Substitutions in a nanobody directed at RimM

The surface covered by this nanobody lies mainly on two helical stretches of the 16S rRNA processing protein RimM from a Bacillota bacterium, together with a neighbouring strand. It mixes hydrophobic side chains with glutamates, lysines and arginine. All structures and binding effects here are computed estimates that experiments would have to confirm.

The target sequence is: MVNELTLLIPIAMKSVVTANLRQELTDEIQEGISQMDLEIQQIEFQGRRALSALEREDLKSAMAFRGRIEEEKKKRTDMKSELLAKIEEINALPEGTEIQRGTVQAQVVVAPGTDLAALSRSELLIKDGIILEIRSETK

The starting binder is: EVQLQASGGGLVQAGGSLRLSCAASRSSAYPLRMGWYRQAPGKQRELVASIKLNLKTNYPDSVKGRFAISRDNAENTVYLQMNSLKPEDTAVYYCNTEDEYFGDFWGQGTQVTVSS

The predicted pose of the binder on its target:
């Protein structure tokens, strides 16, 4: 007779905003900004070469191609603007703010009467890589 | 909320190849990290590949050298090229985005079945 079942459920992980976490997040965003700058440079270099060849052979096609170059550059400059805004957002968070960082799977035993929703609302609170608190709405 | 659409799964013979793709909606800022996970029946979900905006990648040893992840930052799309497939690669493959500030978002899975 089976009156119990073991389930895997996702448990929220939250991190406390610290100076270290802020630095880690902004460093990763800066690397993304650097990648966008690199892609813009590549578009400009390759686009200029191809455009020069087209201008000598077909001016109408060259004008259309110039438009595509500007569109591809705009995608990257727009992304940079969003990443810069994200840095500002992170830097504005008060230390001690809790932010969602993902989930982990937890093994739980369930039986008739188990409040499954309460189990799924459990959380891990992490500060600088250390579990600071395990929050549970069950006993 | 980011919505993710994964495609490209299917049935393939051992030694074959598949290419998965996953596009994220443009309702938010570009994801800092995108990745692929897989879950076989009775097993825990495991990382298969991840890629950052700066194009740095990470793979577990079980797929290193056989799988390649790439992303198109402008289209907010991630790809997984799977080569030299083995029956033990059979699983549901999930793409995800990770916003280190706002958490994870997951797509619906796509089934990959590798026959011996």
């Amino acid at each position: 007779m089976v009156n119990e079942l073991t389930l895997l459920i996702p448990i929220a992980m939250k991190s406390v905003v610290t100076a270290n976490l802020r630095q880690e997040l902004t460093d990763e965003i800066q690397e993304g900004i650097s990648q966008m700058d690199l892609e813009i440079q590549q578009i400009e270099f390759q686009g200029r070469r191809a455009l020069s060849a087209l201008e000598r052979e077909d001016l109408k096609s060259a004008m259309a191609f110039r438009g595509r170059i500007e569109e591809e550059k705009k995608k990257r400059t727009d992304m940079k603007s969003e990443l810069l805004a994200k840095i500002e957002e992170i830097n504005a968070l008060p230390e001690g703010t809790e932010i969602q960082r993902g989930t982990v799977q937890a093994q739980v035993v369930v039986a008739p009467g188990t409040d499954l929703a309460a189990l799924s609302r459990s959380e891990l609170l992490i500060k600088d890589g250390i579990i600071l608190e395990i929050r549970s709405e069950t006993k | 909320e980011v919505q993710l659409q994964a495609s490209g799964g299917g049935l393939v013979q051992a030694g074959g190849s598949l290419r998965l793709s996953c596009a994220a909606s443009r309702s938010s800022a570009y994801p800092l990290r995108m990745g692929w996970y897989r879950q076989a029946p009775g097993k825990q979900r495991e990382l298969v590949a991840s890629i950052k905006l700066n194009l740095k990648t990470n793979y577990p040893d079980s797929v290193k050298g056989r799988f390649a992840i790439s992303r198109d930052n402008a289209e907010n799309t991630v790809y997984l090229q799977m080569n030299s497939l083995k029956p033990e690669d059979t699983a549901v493959y999930y793409c995800n985005t990770e916003d280190e500030y706002f958490g994870d978002f997951w797509g619906q899975g796509t089934q990959v079945t590798v026959s011996s």

Numbering runs sequentially along each chain, without an antibody scheme. Every substitution is in one of the binder's loops, CDR1, CDR2 or CDR3. Each mutant is made from and compared with the incumbent, the best design so far.

As a result of Leu53→Ser in CDR2, predicted affinity is lost. The leucine rests against target Gly32, Met79 and Leu83, bridging the two helices, whereas the mutant cannot be placed reliably on the target. A small polar serine probably leaves this hydrophobic patch uncovered. The starting design remains the incumbent.

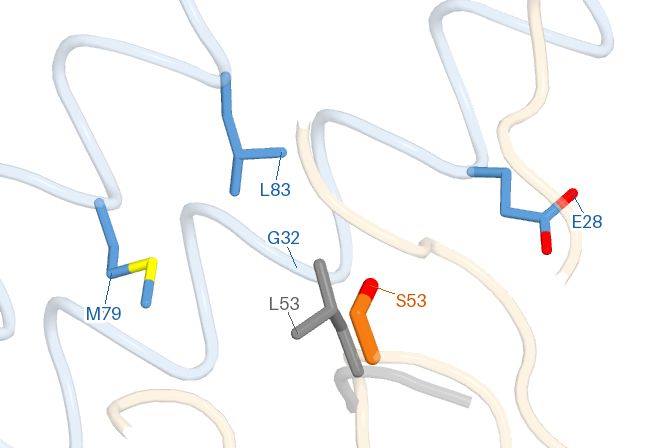
Leu53→Ser beside target Gly32, Met79 and Leu83, with the old side chain gray, the new one orange and target residues blue. These views use one predicted model apiece and draw its polar contacts as dashes; a bond that most other predictions lack is treated as absent in the text.

In the Ser28→Thr + Tyr30→Phe + Leu32→Gln variant, the binder's modelled hold is weaker, and its position becomes uncertain. Within CDR1, Ser28 has no steady contact, Tyr30 touches target Met79, and Leu32 lies against target Glu28 and Ile29. Glutamine may be too polar a partner for Ile29, but the three effects cannot be separated. None is kept.

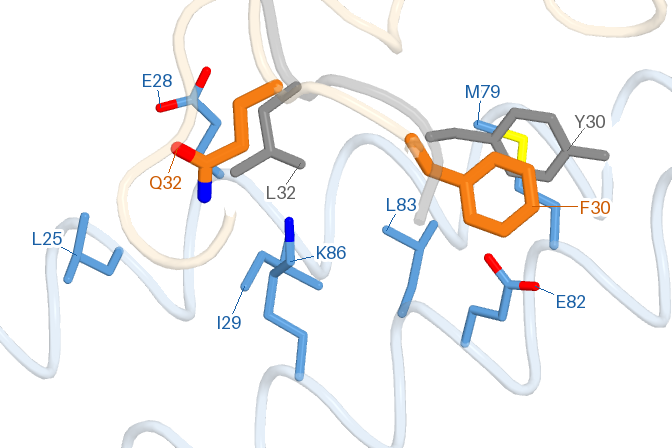
Tyr30→Phe and Leu32→Gln, laid onto the earlier pose, near target Glu28, Ile29 and Met79.

With Pro31→Leu + Phe102→Ser, the predicted association seems to improve. Neither new residue has a steady contact, and the old CDR3 phenylalanine only grazes target Glu89 and Gln100. Elsewhere, binder Ser27 gains a hydrogen bond to target Glu82 and binder Tyr101 meets target Lys86, while binder Tyr30 leaves target Met79. The benefit may be indirect, through the way the loops settle. This mutant becomes the incumbent.

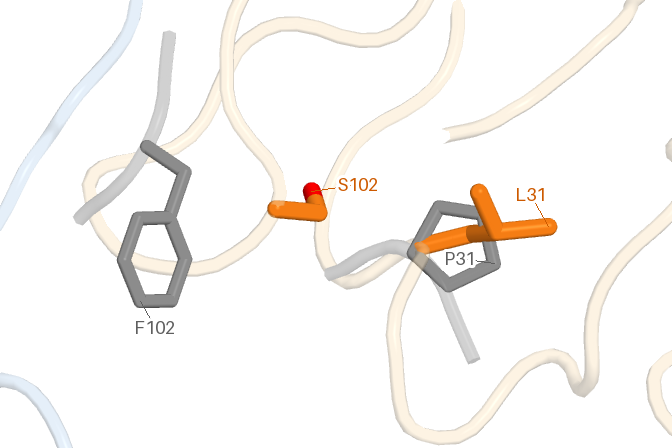
Phe102→Ser and Pro31→Leu, with the old binder laid onto the new pose and no target residue close enough to draw.

The Leu55→Gln mutant preserves predicted binding at about the same level. The CDR2 leucine leans on target Gln35, while glutamine merely brushes Gln35 and Glu39; in the framework, binder Gln44 picks up target Leu8. A hydrophobic side chain seems to offer little on this polar edge. The incumbent stands.

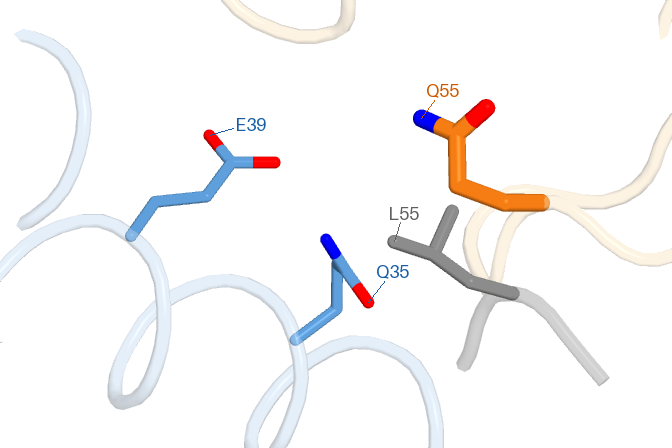
Leu55→Gln beside target Gln35 and Glu39.

For the Leu32→Glu + Arg33→Ile variant, computed affinity declines sharply, and no dependable complex emerges. Leu32 covers target Ile29, and Arg33 forms a salt bridge with target Glu28. The pair removes a positive charge and adds a negative one beside that glutamate, plausibly turning attraction into repulsion. Both are discarded.

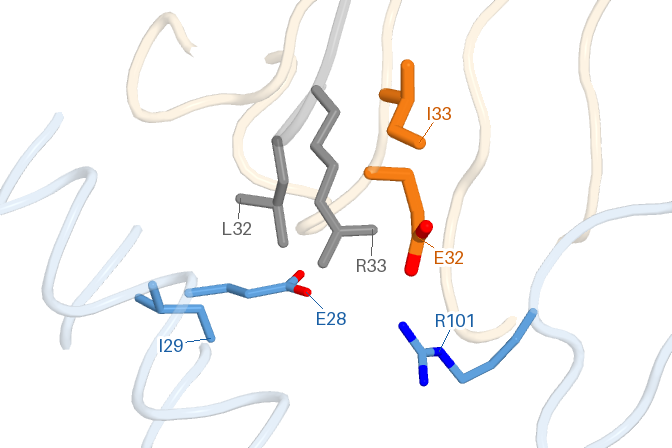
Leu32→Glu and Arg33→Ile near target Glu28, Ile29 and Arg101.

As a result of Tyr101→Thr in CDR3, predicted affinity is gained. Tyrosine presses against target Lys86, whereas threonine hydrogen-bonds to it. Binder Gly103 also forms a backbone hydrogen bond with target Gln100, and framework Asn73 bonds to target Glu39. The smaller side chain may let CDR3 lie closer to the strand. Thr101 joins the incumbent.

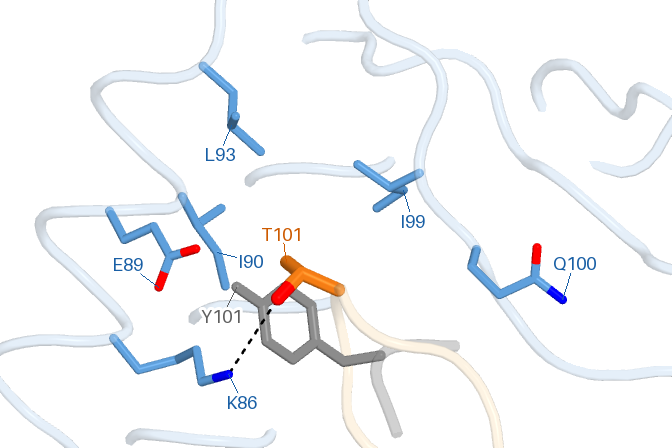
Tyr101→Thr among target Lys86, Glu89, Ile90, Ile99 and Gln100.

In the Asp99→Thr variant, the binder's predicted hold is essentially unchanged. This CDR3 position gives up its salt bridge to target Lys86, and threonine finds no steady partner. The bridge may be worth little, as is common for exposed charge pairs, or other shifts may compensate, such as binder Leu32 regaining target Glu28. Asp99 stays.

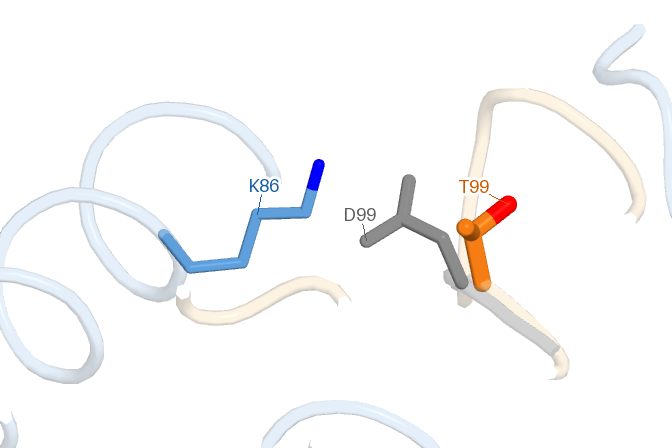
Asp99→Thr beside target Lys86.

With Ser27→Leu + Tyr30→Leu + Leu32→Asn, the modelled association seems to deteriorate greatly. Leu27 touches target Glu82 but cannot reproduce serine's hydrogen bond, and Leu30 has no steady contact. Asn32 exchanges packing on target Ile29 for a hydrogen bond to target Glu28. Binder Arg33 and Lys52 also lose their salt bridges to target Glu28 and Glu31, which suggests a wider disturbance. The mutant is dropped.

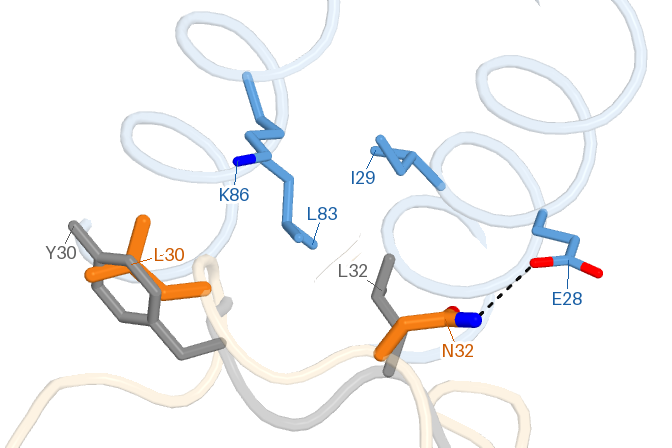
Leu32→Asn and Tyr30→Leu near target Glu28, Ile29, Leu83 and Lys86.

The Tyr30→Met + Glu100→Gln mutant shows enhanced predicted binding. Met30 has no steady contact, and the tyrosine it replaces is only marginally engaged. Binder Glu100 forms a salt bridge with target Arg101 but sits close to the like charge of target Glu28. Neutral glutamine instead hydrogen-bonds to Glu28 and to the backbones of target Leu25 and Arg101, while packing against Leu25 and Ile29. Relief of repulsion is a plausible explanation, although neither substitution is tested alone. Both enter the incumbent.

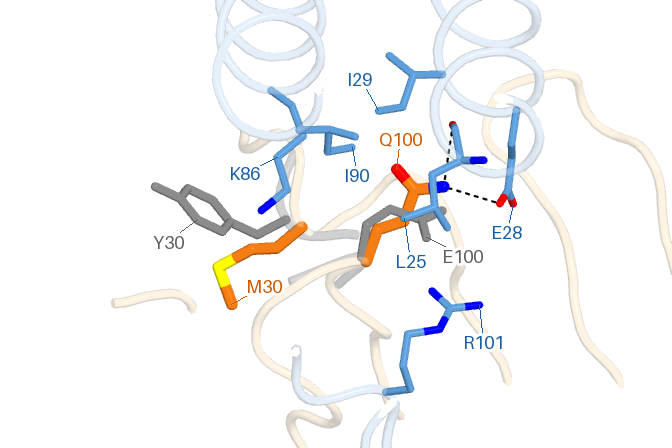
Glu100→Gln and Tyr30→Met with target Leu25, Glu28, Ile29, Lys86 and Arg101.

For the Glu98→Arg + Thr101→Tyr + Gly103→Ala variant, predicted affinity declines steeply. Arg98 finds no steady partner. Tyr101 reaches target Ile90, Leu93 and Ile99 but forfeits threonine's hydrogen bonds to target Lys86 and the backbone of target Gln100. Ala103 likewise loses glycine's bond to that backbone. The added bulk may push CDR3 out of register with the strand. The incumbent is retained.

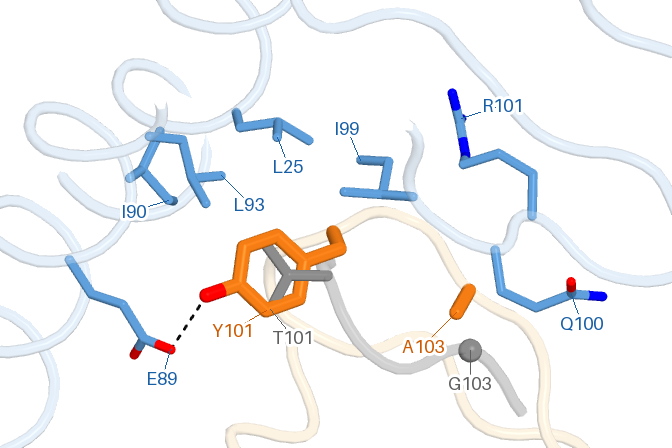
Thr101→Tyr and Gly103→Ala near target Ile90, Leu93, Ile99, Gln100 and Arg101.

As a result of Arg26→Tyr + Asp99→Gly, computed affinity is lost. Position 26 in CDR1 loses a faint contact with target Glu82, position 99 loses its bridge to target Lys86, and binder Thr101 releases the backbone of target Gln100. Since threonine at 99 is tolerated, the missing bridge is an unlikely sole cause; glycine's flexibility or the removal of arginine may matter more. Neither change is kept.

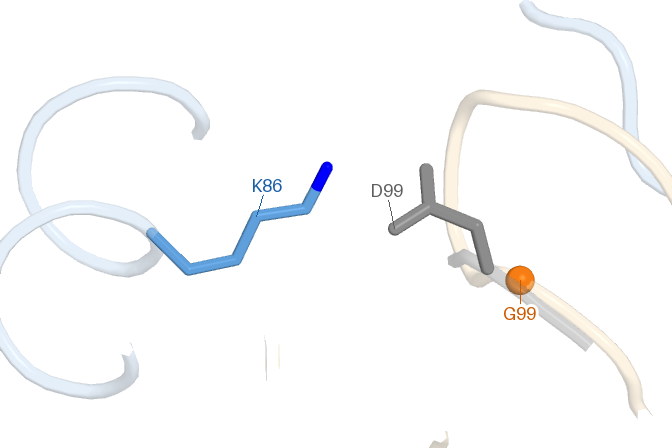
Asp99→Gly beside target Lys86.

In the Ser28→Ala + Leu32→Arg variant, the binder's predicted hold is weaker. Alanine gives up serine's glancing contacts with target Met79 and Glu82. Arg32 forms a salt bridge with target Glu28, but leaves target Ile29 and approaches the like charge of target Arg101. Meanwhile binder Arg33 loses its own bridge to Glu28, so the new charge pair appears simply to displace an old one. The incumbent stands.

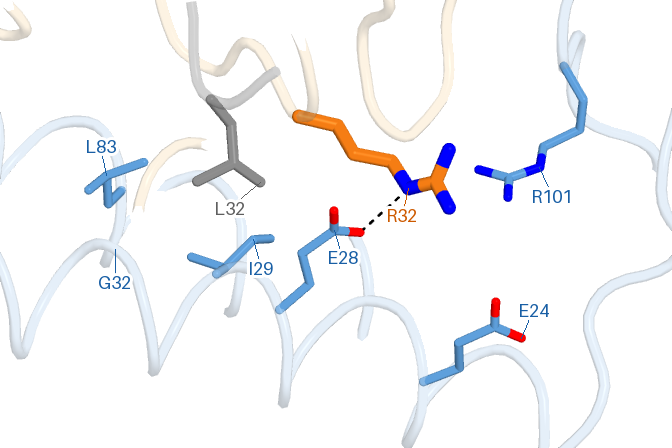
Leu32→Arg near target Glu28, Ile29 and Arg101.

With Leu55→Gly + Lys56→Arg + Glu98→Asn, the computed association seems to improve. Glycine sacrifices only a faint contact with target Gln35. Arg56 makes a salt bridge with target Glu31, which lysine scarcely reaches, and Asn98 turns a marginal contact into a hydrogen bond with the backbone of target Arg101. In CDR1, Arg26 now pairs with target Glu82 and Ser27 meets target Met79. The new polar bonds probably help, though the credit cannot be divided. All three substitutions are carried forward.

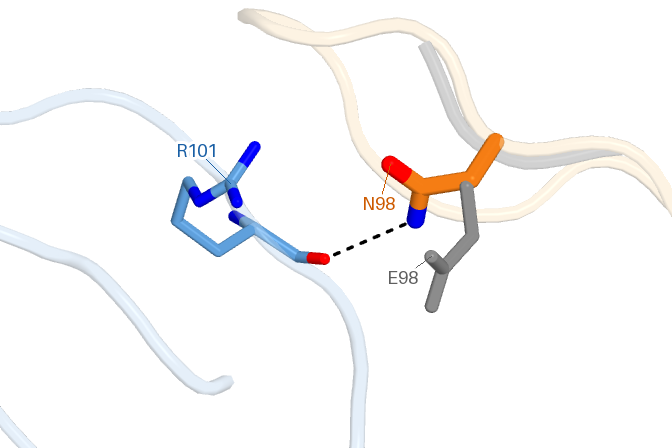
Glu98→Asn beside target Arg101.

The Leu31→Pro + Gln100→Glu + Thr101→Tyr mutant, which restores three starting residues, has greatly diminished predicted binding. Leu31 by now rests on target Met79, a contact proline lacks. Glu100 forms a salt bridge with target Lys86 but leaves target Ile29 and the backbone of target Arg101. Tyr101 again trades hydrogen bonds for packing around target Ile90 and Leu93, consistent with the earlier preference for threonine. The reversions are rejected.

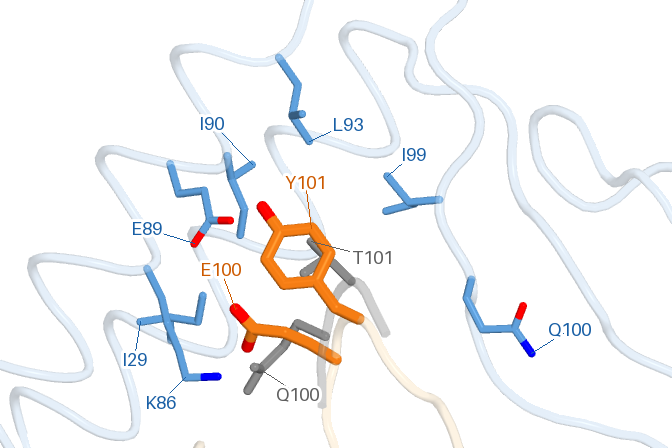
Thr101→Tyr and Gln100→Glu among target Ile29, Lys86, Glu89, Ile90, Leu93 and Ile99.

For the Ser27→Asp variant, modelled affinity declines. Serine lies against target Met79, whereas aspartate only grazes target Glu82. Binder Arg26 loses its bridge to Glu82, and binder Leu31 leaves Met79. A negative charge near target Asp78 and Glu82 probably drives CDR1 away from the helix. Ser27 is retained.

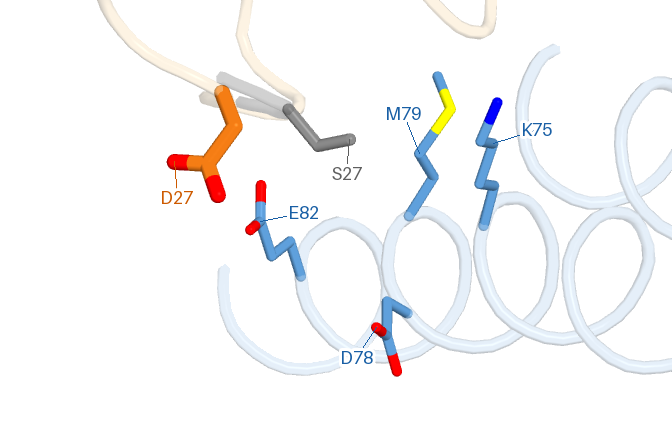
Ser27→Asp near target Lys75, Asp78, Met79 and Glu82.

As a result of Ser28→Ile + Gln100→Glu, much predicted affinity is lost, and the binder has no reliable placement. Ser28 lightly touches target Met79 and Glu82, while binder Gln100 contacts target Ile29, Lys86 and the Arg101 backbone. Glutamate may revive the repulsion from target Glu28, although the bulkier isoleucine could also contribute. The incumbent stays.

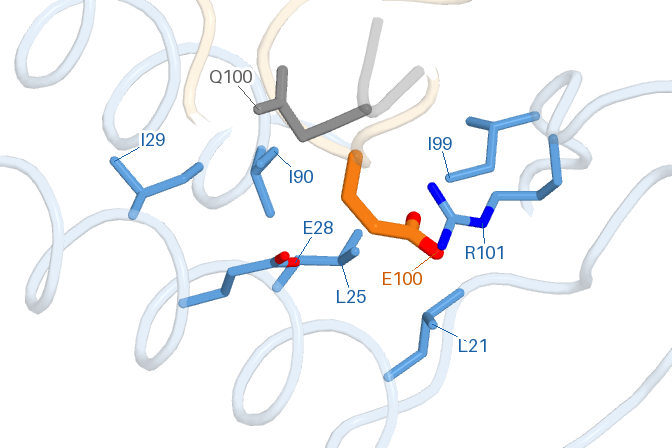
Gln100→Glu, laid onto the earlier pose, near target Leu25, Glu28, Ile29 and Arg101.

In the Ser28→Asn + Leu32→Ile + Asn54→Gly variant, the binder's computed hold is weaker. Ile32 keeps leucine's contacts with target Glu28 and Ile29, and Asn28 only skims target Glu82. Gly54 loses asparagine's hydrogen bond to target Glu31 and most of its contact with target Gln35. Binder Arg26, Ser27 and Leu31 also disengage, so the cost may arise in either CDR1 or CDR2. The mutant is set aside.

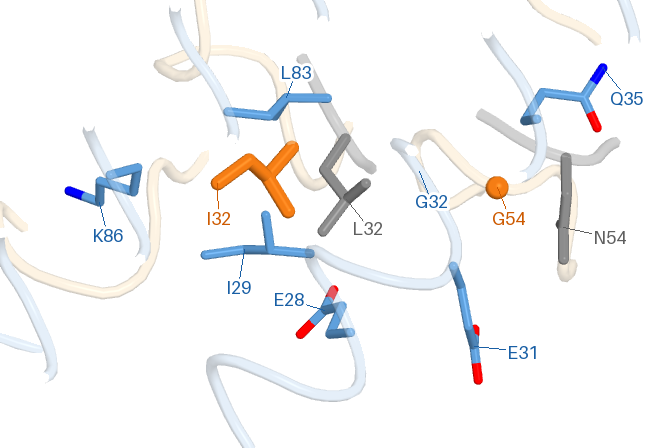
Leu32→Ile and Asn54→Gly near target Glu28, Ile29, Glu31 and Gln35.

With Ala29→Val + Lys52→Ser, the predicted association seems to deteriorate markedly. Ala29 fits against target Leu83 and Lys86, but valine keeps only Lys86, and binder Ser27 and Leu31 leave target Met79. Ser52 cannot replace lysine's salt bridge to target Glu31. Crowding in CDR1 and the lost charge pair are both plausible causes. Neither substitution is adopted.

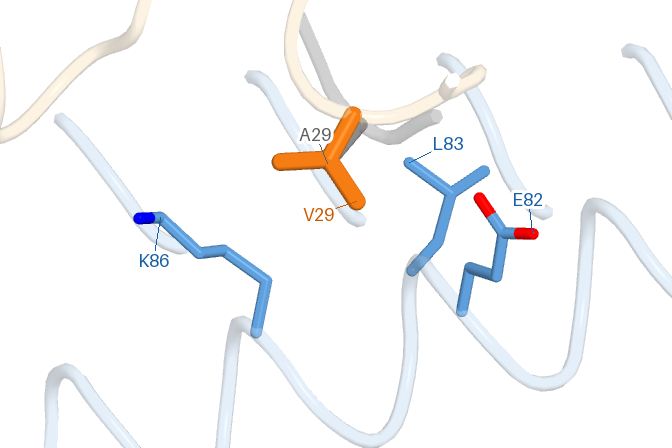
Ala29→Val beside target Glu82, Leu83 and Lys86.

The best design overall is therefore the incumbent carrying Tyr30→Met + Pro31→Leu + Leu55→Gly + Lys56→Arg + Glu98→Asn + Glu100→Gln + Tyr101→Thr + Phe102→Ser. It is predicted to bind far better than the starting nanobody, with a confidently modelled interface.

Its sequence is: EVQLQASGGGLVQAGGSLRLSCAASRSSAMLLRMGWYRQAPGKQRELVASIKLNGRTNYPDSVKGRFAISRDNAENTVYLQMNSLKPEDTAVYYCNTNDQTSGDFWGQGTQVTVSS

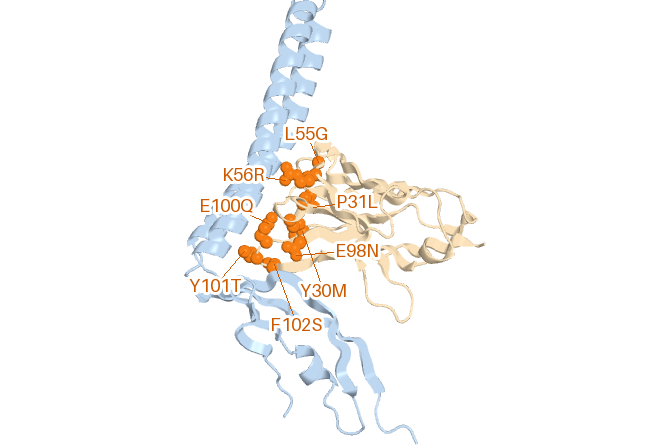
The final complex, with the target pale blue, the binder pale orange and side chains that differ from the start as orange spheres.

On the target's helices, the predictions favor hydrophobic cover bordered by complementary charges. Binder Leu53 sits on target Gly32 and Met36, Leu32 on target Ile29, Leu31 on target Met79, and the small Ala29 on target Leu83. Binder Lys52, Arg56 and Asn54 address target Glu31, and binder Arg26 pairs with target Glu82. The framework adds Asn73 against target Met36 and Glu39, and Glu75 against target Lys75.

In CDR3, the predictions favor neutral polar or small residues. Binder Asn98 and Gln100 bond to the backbone of target Arg101, while binder Thr101, Ser102 and Gly103 bond to the backbone of target Gln100. Thr101 also hydrogen-bonds to target Lys86 and Glu89. Binder positions 55 and 99 each tolerate at least one replacement.

Single substitutions argue against serine at binder position 53, aspartate at 27 and tyrosine at 101. Combined substitutions suggest, less firmly, avoiding glutamate at 100, polar or charged residues at 32, and added bulk at 28, 29 or 103. Throughout, the predictions favor an added charge pair or larger side chain only where the neighbouring packing and backbone hydrogen bonds survive.